The starting design was an antibody Fv, a heavy and a light variable domain, set against a type II toxin-antitoxin system RelE/ParE family toxin from Flavobacteriaceae.

Target: MVRTIRWTSRADRIFTEILEFYYRSTKSKSYSRKLNREIDEVLELIKIYPFLGMPSDVAYTRVFVSGHFKIFYEVKPDEIVVQLVWDTRQDPEKFPLT

Starting design: VH: EVQLVESGGGLIQPGGSLRLSCAASGFTFSDGKMSWVRQAPGKGLEWVSVIDGDGDTDYADSVKGRFTISRDNSKNTLYLQMSSLRAEDTAVYYCARTEYAIMAYWGQGTMVTVSS VL: DIQMTQSPFTLSASVGDRVTITCRASQSINNLFNWYQQKPGKAPKLLIYAIRGLQSGVPSRFSGSESGTDFTLTISSLQPEDFATYYCQQKFGWTYTFGQGTKVEIK

Computed backbone of the complex, before any changes:
């Protein structure tokens, strides 16, 4: 059975903020659309290869690095839970996972 | 059963133009990210261009402004329009289906020779 | 921006040898690092995806690993069908970079 993708409320909100930031910064939706598609492609790959990301310091959470972005996710029997999409160019003190 | 078949290669003089085609079958073409990769005789692989399912494109610096990647989803066909061709563009051109960074399916290539 | 330094460029080896090919990226790169095999007159073929994932149909003598910024393809016991050219490849942003290739030749 193929796993489904689920975003936590926090992950969804933070990723939306990333997309809005790049929209405002570039005055265009082009970058945000490419980023969104890129993340979707990585998540589809993770559904096929759930252990593609490396273990992280966050319990039960793996990390996959895509360019400047880190995708933190958990593998469950029937789903992949996206915990965070982190822009590594942001202030590391704002990192929200413990 | 994924198949990719390139065509349109040939001999062309410097400054000339060619359009390459890649006929695709065995997958949902409109969703697929597609790339062109070239290989000069006796040399290594060089990525040329990519187009995603929404039609967004990216190019290697060596071909920016001279090459245009495009797709026709109604014909399951990928294109590479090459102009202002140079001797260093001489290569076998492969199309590849690309999932994120992974080029799992390749065509057999079409040869482009740019020679005076 | 990202350059891949693949080494060695040419490698002479005998059947049964352990063969190691290394790629080093010029900058820190993502976790997705792929290896391709190409035989003369043929299209490249995916061997290893995402550093260590073995593509379907690829023999288990092929393996991938990383150490720091170095990414390694290993053939544990070289077979006659393994004489080919090997390329590393990675993606950064929306662009793709191949190493220059390593030709594995019979000694």
């Amino acid at each position: 059975m193929v796993r489904t993708i689920r975003w936590t409320s926090r992950a969804d909100r933070i990723f939306t903020e990333i997309l809005e930031f790049y929209y405002r910064s570039t005055k265009s939706k082009s970058y945000s659309r490419k980023l969104n598609r890129e993340i979707d492609e990585v998540l589809e790959l993770i559904k096929i290869y759930p252990f593609l990301g490396m273990p992280s310091d966050v319990a039960y959470t793996r990390v996959f690095v895509s360019g400047h972005f880190k995708i933190f996710y958990e593998v469950k029997p029937d789903e992949i839970v996206v915990q965070l999409v982190w822009d590594t160019r942001q202030d590391p003190e704002k990192f929200p996972l413990t | 059963e994924v198949q990719l078949v390139e065509s349109g290669g040939g001999l062309i003089q410097p400054g000339g133009s060619l359009r390459l085609s890649c006929a695709a079958s065995g997958f949902t073409f409109s969703d697929g990210k597609m790339s062109w990769v070239r290989q000069a005789p006796g040399k290594g692989l060089e990525w040329v261009s990519v187009i995603d399912g929404d039609g967004d494109t990216d190019y290697a610096d060596s071909v920016k402004g001279r090459f245009t990647i495009s797709r026709d989803n109604s014909k399951n066909t990928l294109y590479l329009q090459m102009s202002s061709l140079r001797a260093e563009d001489t290569a076998v051109y492969y199309c590849a289906r690309t999932e994120y960074a992974i080029m799992a399916y390749w065509g057999q290539g079409t040869m482009v020779t740019v020679s005076s | 921006d990202i350059q891949m330094t693949q080494s060695p460029f040419t490698l002479s080896a005998s059947v049964g040898d352990r063969v190691t090919i290394t790629c080093r990226a010029s900058q820190s790169i993502n976790n997705l690092f792929n290896w391709y095999q190409q035989k003369p007159g043929k299209a490249p073929k995916l061997l290893i995806y995402a550093i260590r994932g073995l593509q379907s149909g690829v023999p288990s003598r092929f393996s991938g690993s990383e150490s720091g910024t170095d990414f390694t393809l290993t053939i544990s016991s070289l077979q006659p069908e393994d004489f080919a050219t090997y390329y590393c490849q990675q993606k950064f942003g929306w662009t793709y970079t191949f190493g220059q290739g390593t030709k594995v030749e019979i000694k």

All structures and binding outcomes described here were computed, and none was measured. Residues are numbered sequentially along each chain, not by an antibody scheme.

The heavy chain lay along a target helix. Its CDR-H2 aspartates paired with target Lys34 and Arg37, heavy Lys33 paired with target Glu41, and CDR-H3 rested on target Glu38, Val42 and Leu45. The light chain covered the target strand and loop from Phe64 to His68, along with Tyr49, Leu52 and Met54, and reached the helix through light Lys91 and Trp94.

Round 1 made heavy Tyr100Phe in CDR-H3, where the tyrosine lay against target Glu38 and Val42 and hydrogen-bonded to Ser66. Binding was expected to stay level with the starting design, which remained the baseline. The phenylalanine lay instead against target Glu41, Glu44, Leu45 and Ile48, so new packing may have offset the lost hydrogen bond.

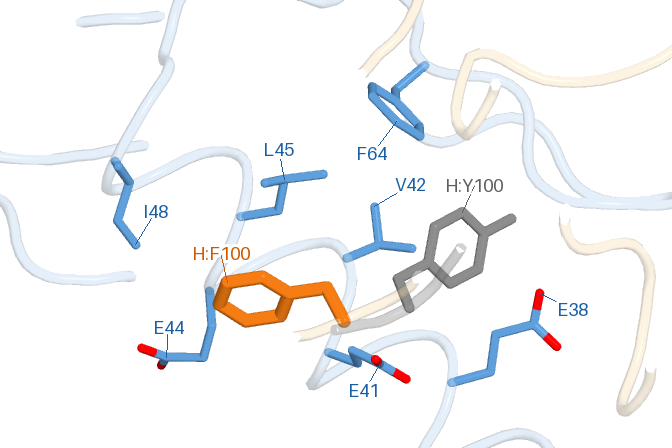
Heavy Tyr100Phe, with the old side chain gray, the new one orange, and target residues including Glu38, Glu41 and Leu45 blue. Throughout, dashed lines are the polar contacts of just the one model drawn; a bond that most other predictions lack is treated as absent in the text.

Round 2 made heavy Asp56Arg, reversing the charge of a CDR-H2 residue that touched target Lys34. The variant was predicted to bind far worse and was dropped. It had no reliable pose, but repulsion from target Arg33, Lys34 and Arg37 was a plausible cause.

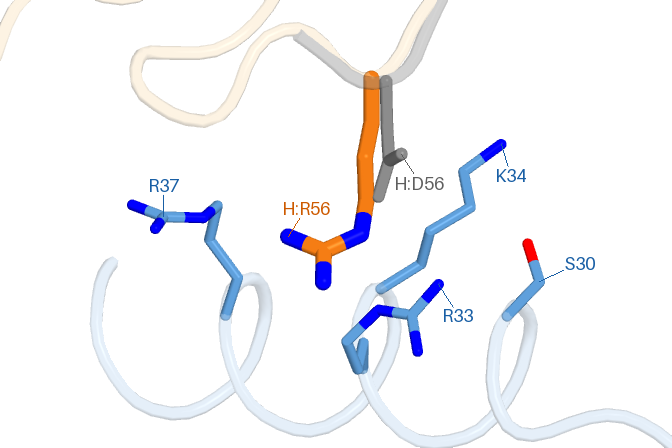
Heavy Asp56Arg, laid onto the earlier design's pose, with target Ser30, Arg33, Lys34 and Arg37.

Round 3 made heavy Lys33Tyr in CDR-H1, replacing the salt-bridge partner of target Glu41. The modelled consequence for complex formation was a loss, and the lysine stayed. The variant could not be placed with confidence, though a neutral ring would be unable to supply that charge pairing.

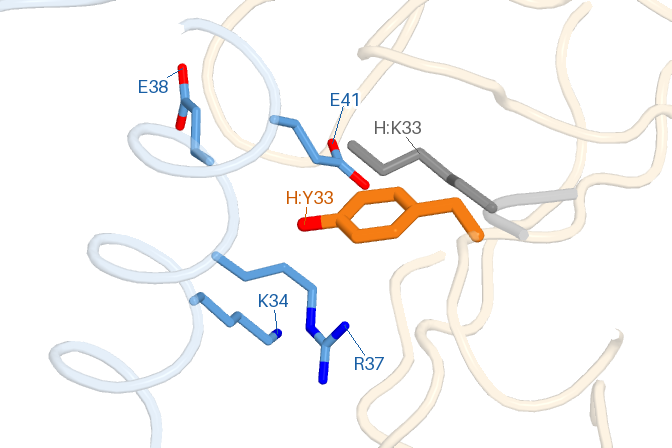
Heavy Lys33Tyr with target Lys34, Arg37, Glu38 and Glu41.

Round 4 made heavy Tyr100Ala, removing the ring that met target Glu38, Val42 and Ser66. The prediction, in short, was much better binding, and this became the baseline. The alanine sat against target Glu41 and hydrogen-bonded to it through its own backbone. Light Leu32, Tyr49 and Ala50 gained contacts with target Ser66, Leu52 and Phe64, respectively. A small residue probably let both chains settle closer.

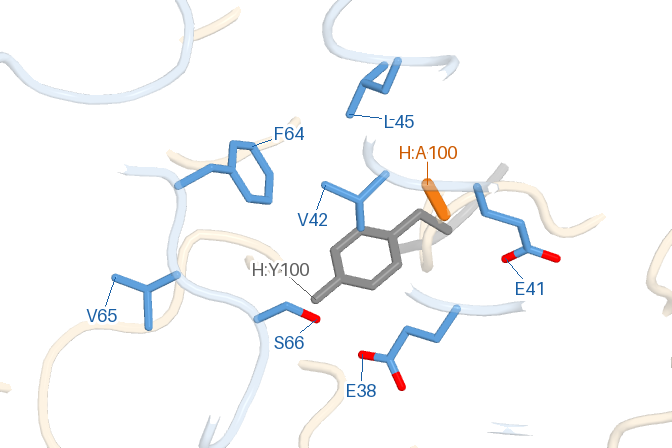
Heavy Tyr100Ala with target Glu38, Glu41, Val42, Phe64 and Ser66.

Round 5 made heavy Asp52Gln in CDR-H2, where the aspartate formed a salt bridge with target Arg37. The edit yielded a looser predicted binder and was set aside. Glutamine still touched Arg37, but heavy Asp56 and Thr57 lost their hold on target Lys34. The charge pair may have helped position the whole loop.

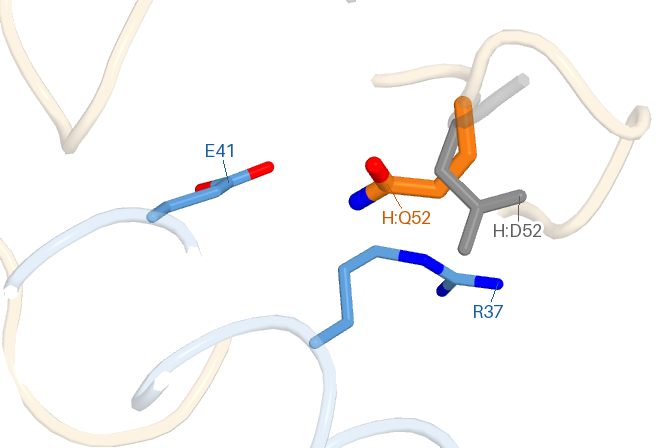
Heavy Asp52Gln with target Arg37 and Glu41.

Round 6 made heavy Ala100Leu, enlarging the residue that rested on target Glu41. The variant showed reduced computed binding, so alanine stayed. Leucine reached target Glu41, Val42 and Leu45 but lost the backbone hydrogen bond, suggesting that close approach mattered more than added hydrophobic surface.

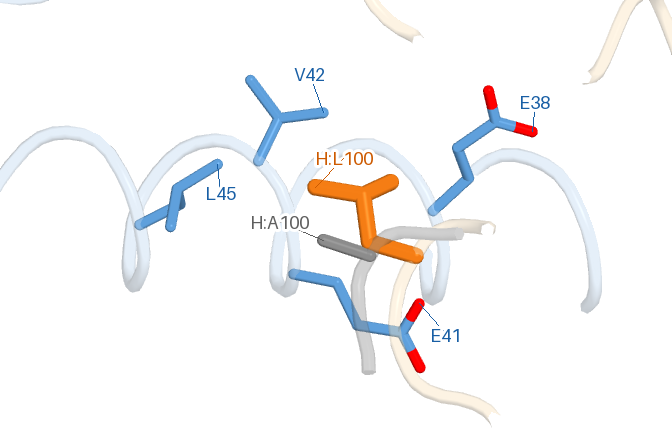
Heavy Ala100Leu with target Glu38, Glu41, Val42 and Leu45.

Round 7 made light Asn31Tyr in CDR-L1. The asparagine lay on target Phe64 and Val65, and both its backbone and its side chain hydrogen-bonded to the Val65 backbone. Binding was expected to fall below the baseline, and the edit was dropped. Tyrosine kept the bond between backbones and reached target Met54, but gave up the side-chain bond. A small amide apparently suited this strand edge better.

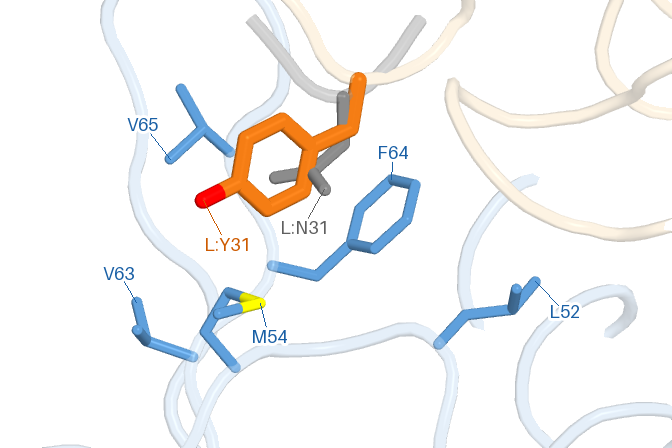
Light Asn31Tyr with target Met54, Phe64 and Val65.

Round 8 made light Gly93Tyr at a CDR-L3 position that only grazed target Glu38. The variant was modelled as binding far worse and was discarded. The ring found target His68 and Phe69, but across the interface heavy Asp54 lost its salt bridge to target Arg37, and heavy Asp56 and Thr57 left target Lys34. The added bulk may have shifted the whole Fv.

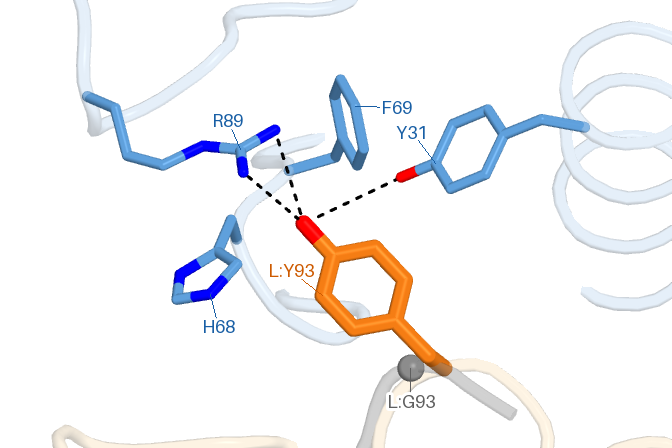
Light Gly93Tyr with target Tyr31, His68, Phe69 and Arg89.

Round 9 made heavy Ala100Met, putting a long, flexible side chain where alanine met target Glu41. The predicted effect on complex formation was a large loss, and the baseline stood. No trustworthy pose emerged, so crowding could only be inferred from the other residues tried there.

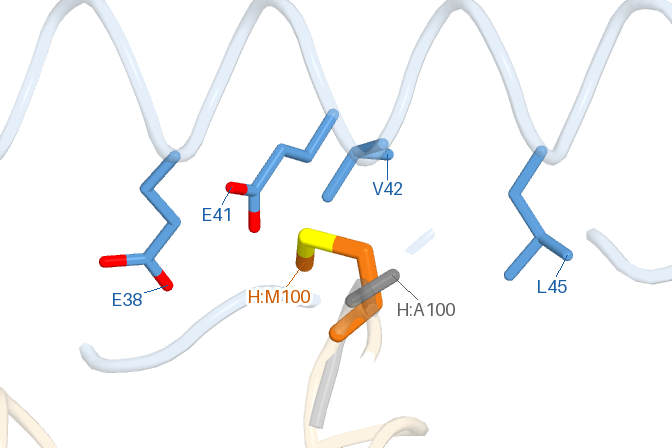
Heavy Ala100Met with target Glu38, Glu41, Val42 and Leu45.

Round 10 made light Ile29Thr at a CDR-L1 residue in marginal contact with target Val65. The computed verdict was likely better binding, and the edit joined heavy Tyr100Ala in the baseline. Threonine made equally little contact, and light Arg52 lost a hydrogen bond to the backbone of target Leu52. The contacts did not explain the gain.

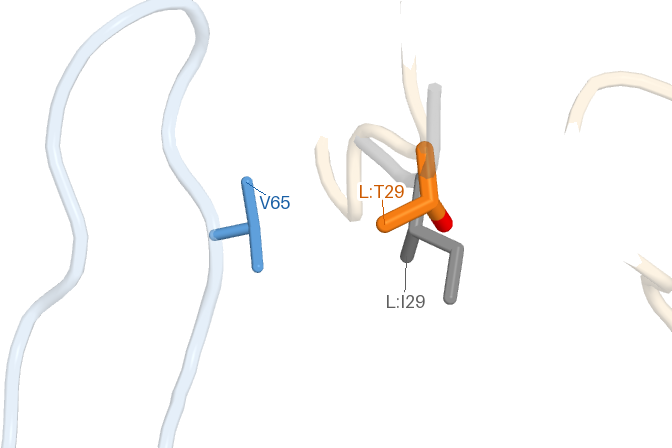
Light Ile29Thr with target Val65.

Round 11 made heavy Asp54Thr, replacing another CDR-H2 salt-bridge partner of target Arg37. It yielded a binder predicted to be about equivalent to the baseline and was not kept. Threonine hardly reached Arg37, but heavy Asp56 took up a salt bridge with it, which probably compensated.

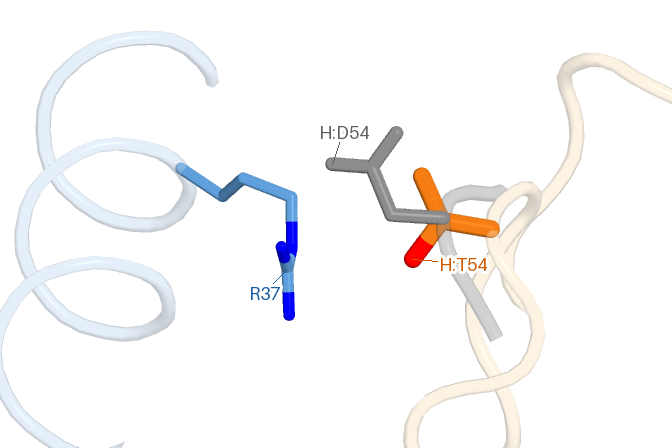
Heavy Asp54Thr with target Arg37.

Round 12 made heavy Ala100Tyr, restoring the original residue where alanine now touched target Glu41 and Val42. The variant showed sharply reduced predicted binding and was dropped. The ring lay on target Glu44, Leu45 and Ile48, the backbone bond to Glu41 disappeared, and the light chain lost contacts with target Phe64, Val65 and Gly67. Bulk here seemed to disturb the seating of both chains.

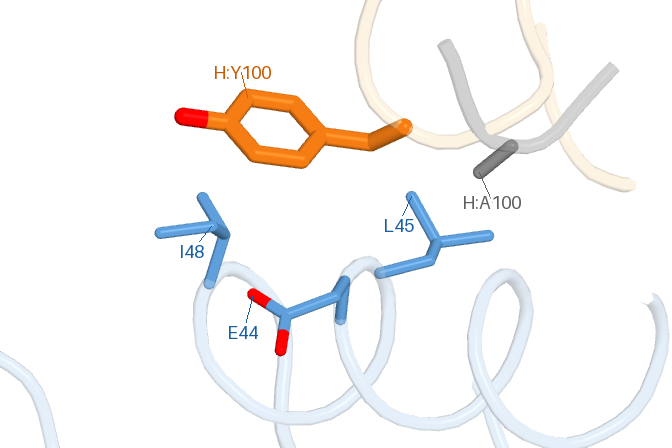
Heavy Ala100Tyr, with the old binder laid onto the new pose, beside target Glu44, Leu45 and Ile48.

Round 13 made heavy Ala100Arg, placing a positive charge at the position that contacted target Glu41 and Val42. Binding was expected to decrease, and alanine was retained. Arginine lay along target Glu44, Leu45 and Ile48 without forming a salt bridge, and the backbone bond to Glu41 was again lost. Its size probably outweighed any attraction to the glutamates.

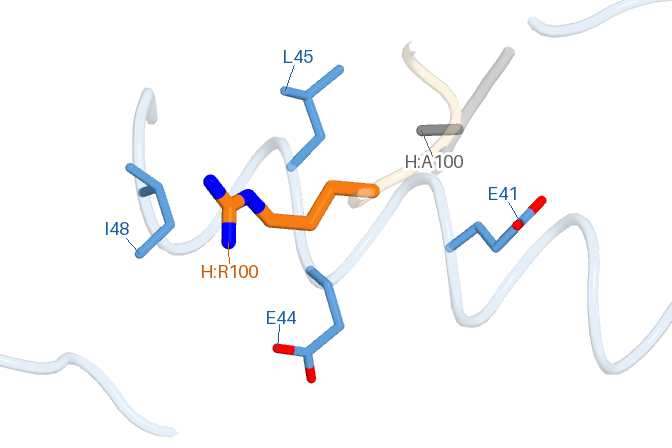
Heavy Ala100Arg, with the old binder laid onto the new pose, beside target Glu41, Glu44, Leu45 and Ile48.

Round 14 made light Phe92Leu in CDR-L3, where the ring rested on target Gly67 and His68. The variant was predicted to bind about as well, leaving the baseline unchanged. Leucine covered the same residues, so aromatic character appeared unnecessary there.

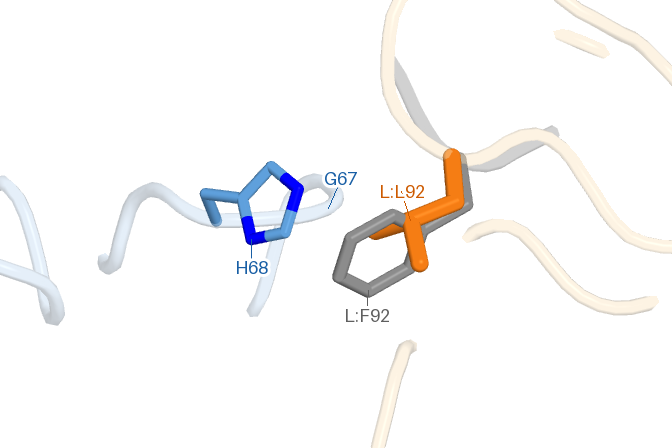
Light Phe92Leu with target Gly67 and His68.

Round 15 made light Tyr49Phe, removing the hydroxyl from a framework residue that lay against target Tyr49 and Leu52. The modelled result for the complex was a gain, and the edit entered the baseline. Phenylalanine kept those contacts and added target Leu45. Heavy Asp54 and Asp56 also picked up target Arg33 and Ser30, respectively, and light Arg52 regained its bond to target Leu52, while heavy Thr57 lost its bond to target Lys34. The less polar ring probably suited this hydrophobic patch, though the distant changes may have contributed.

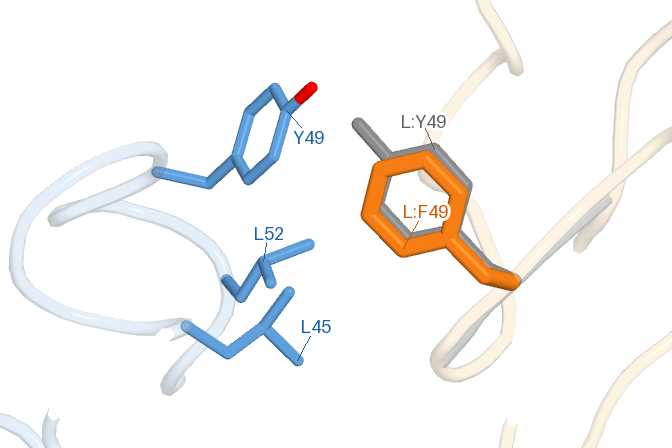
Light Tyr49Phe with target Leu45, Tyr49 and Leu52.

Round 16 made heavy Asp31Tyr at a CDR-H1 residue whose backbone hydrogen-bonded to target Arg37. The variant showed essentially unchanged computed binding and was not adopted. Tyrosine only brushed Arg37, suggesting that the lost bond had contributed little.

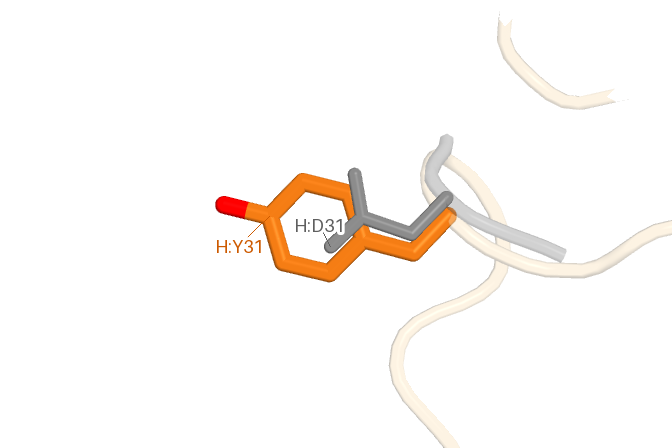
Heavy Asp31Tyr, with no target residue close enough to be drawn.

The best design carried heavy Tyr100Ala and light Ile29Thr/Tyr49Phe. It was predicted to bind far better than the start, and its interface was modelled with confidence.

Final design: VH: EVQLVESGGGLIQPGGSLRLSCAASGFTFSDGKMSWVRQAPGKGLEWVSVIDGDGDTDYADSVKGRFTISRDNSKNTLYLQMSSLRAEDTAVYYCARTEAAIMAYWGQGTMVTVSS VL: DIQMTQSPFTLSASVGDRVTITCRASQSTNNLFNWYQQKPGKAPKLLIFAIRGLQSGVPSRFSGSESGTDFTLTISSLQPEDFATYYCQQKFGWTYTFGQGTKVEIK

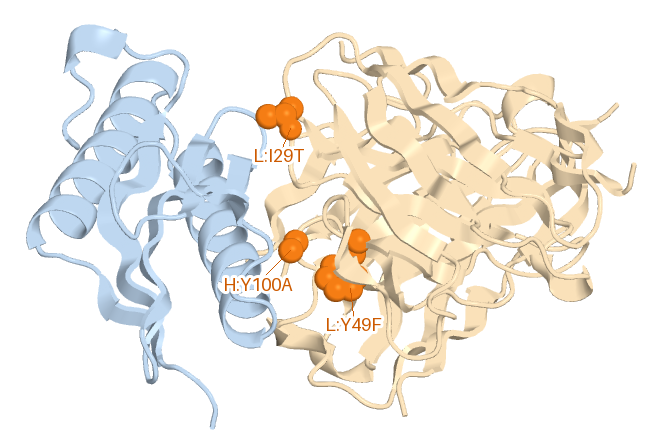
The whole final complex, with the target pale blue, the binder pale orange and the side chains that differ from the start as orange spheres.

The predictions favored a binder that matched the charges along the target helix. Acidic residues at heavy 52, 54, 56 and 58 faced target Arg33, Lys34 and Arg37, while heavy Lys33 and light Lys91 paired with target Glu41 and Glu38. Heavy Asp54 could be replaced when a neighbor took over its salt bridge, but glutamine at heavy 52, tyrosine at heavy 33 and especially arginine at heavy 56 were disfavored. At heavy 100, alanine, with its backbone bonded to target Glu41, was preferred to every larger residue tried.

On the light chain, the predictions favored a nonpolar ring at 49 against target Leu45, Tyr49 and Leu52, and a small hydrogen-bonding amide at 31 beside target Val65. Phenylalanine and leucine both served at light 92, and threonine was preferred at light 29 for reasons that remained unclear. Added bulk at heavy 100, light 31 or light 93 was best avoided, since the larger side chains, even when they found new contacts, cost existing hydrogen bonds or salt bridges and lowered predicted binding.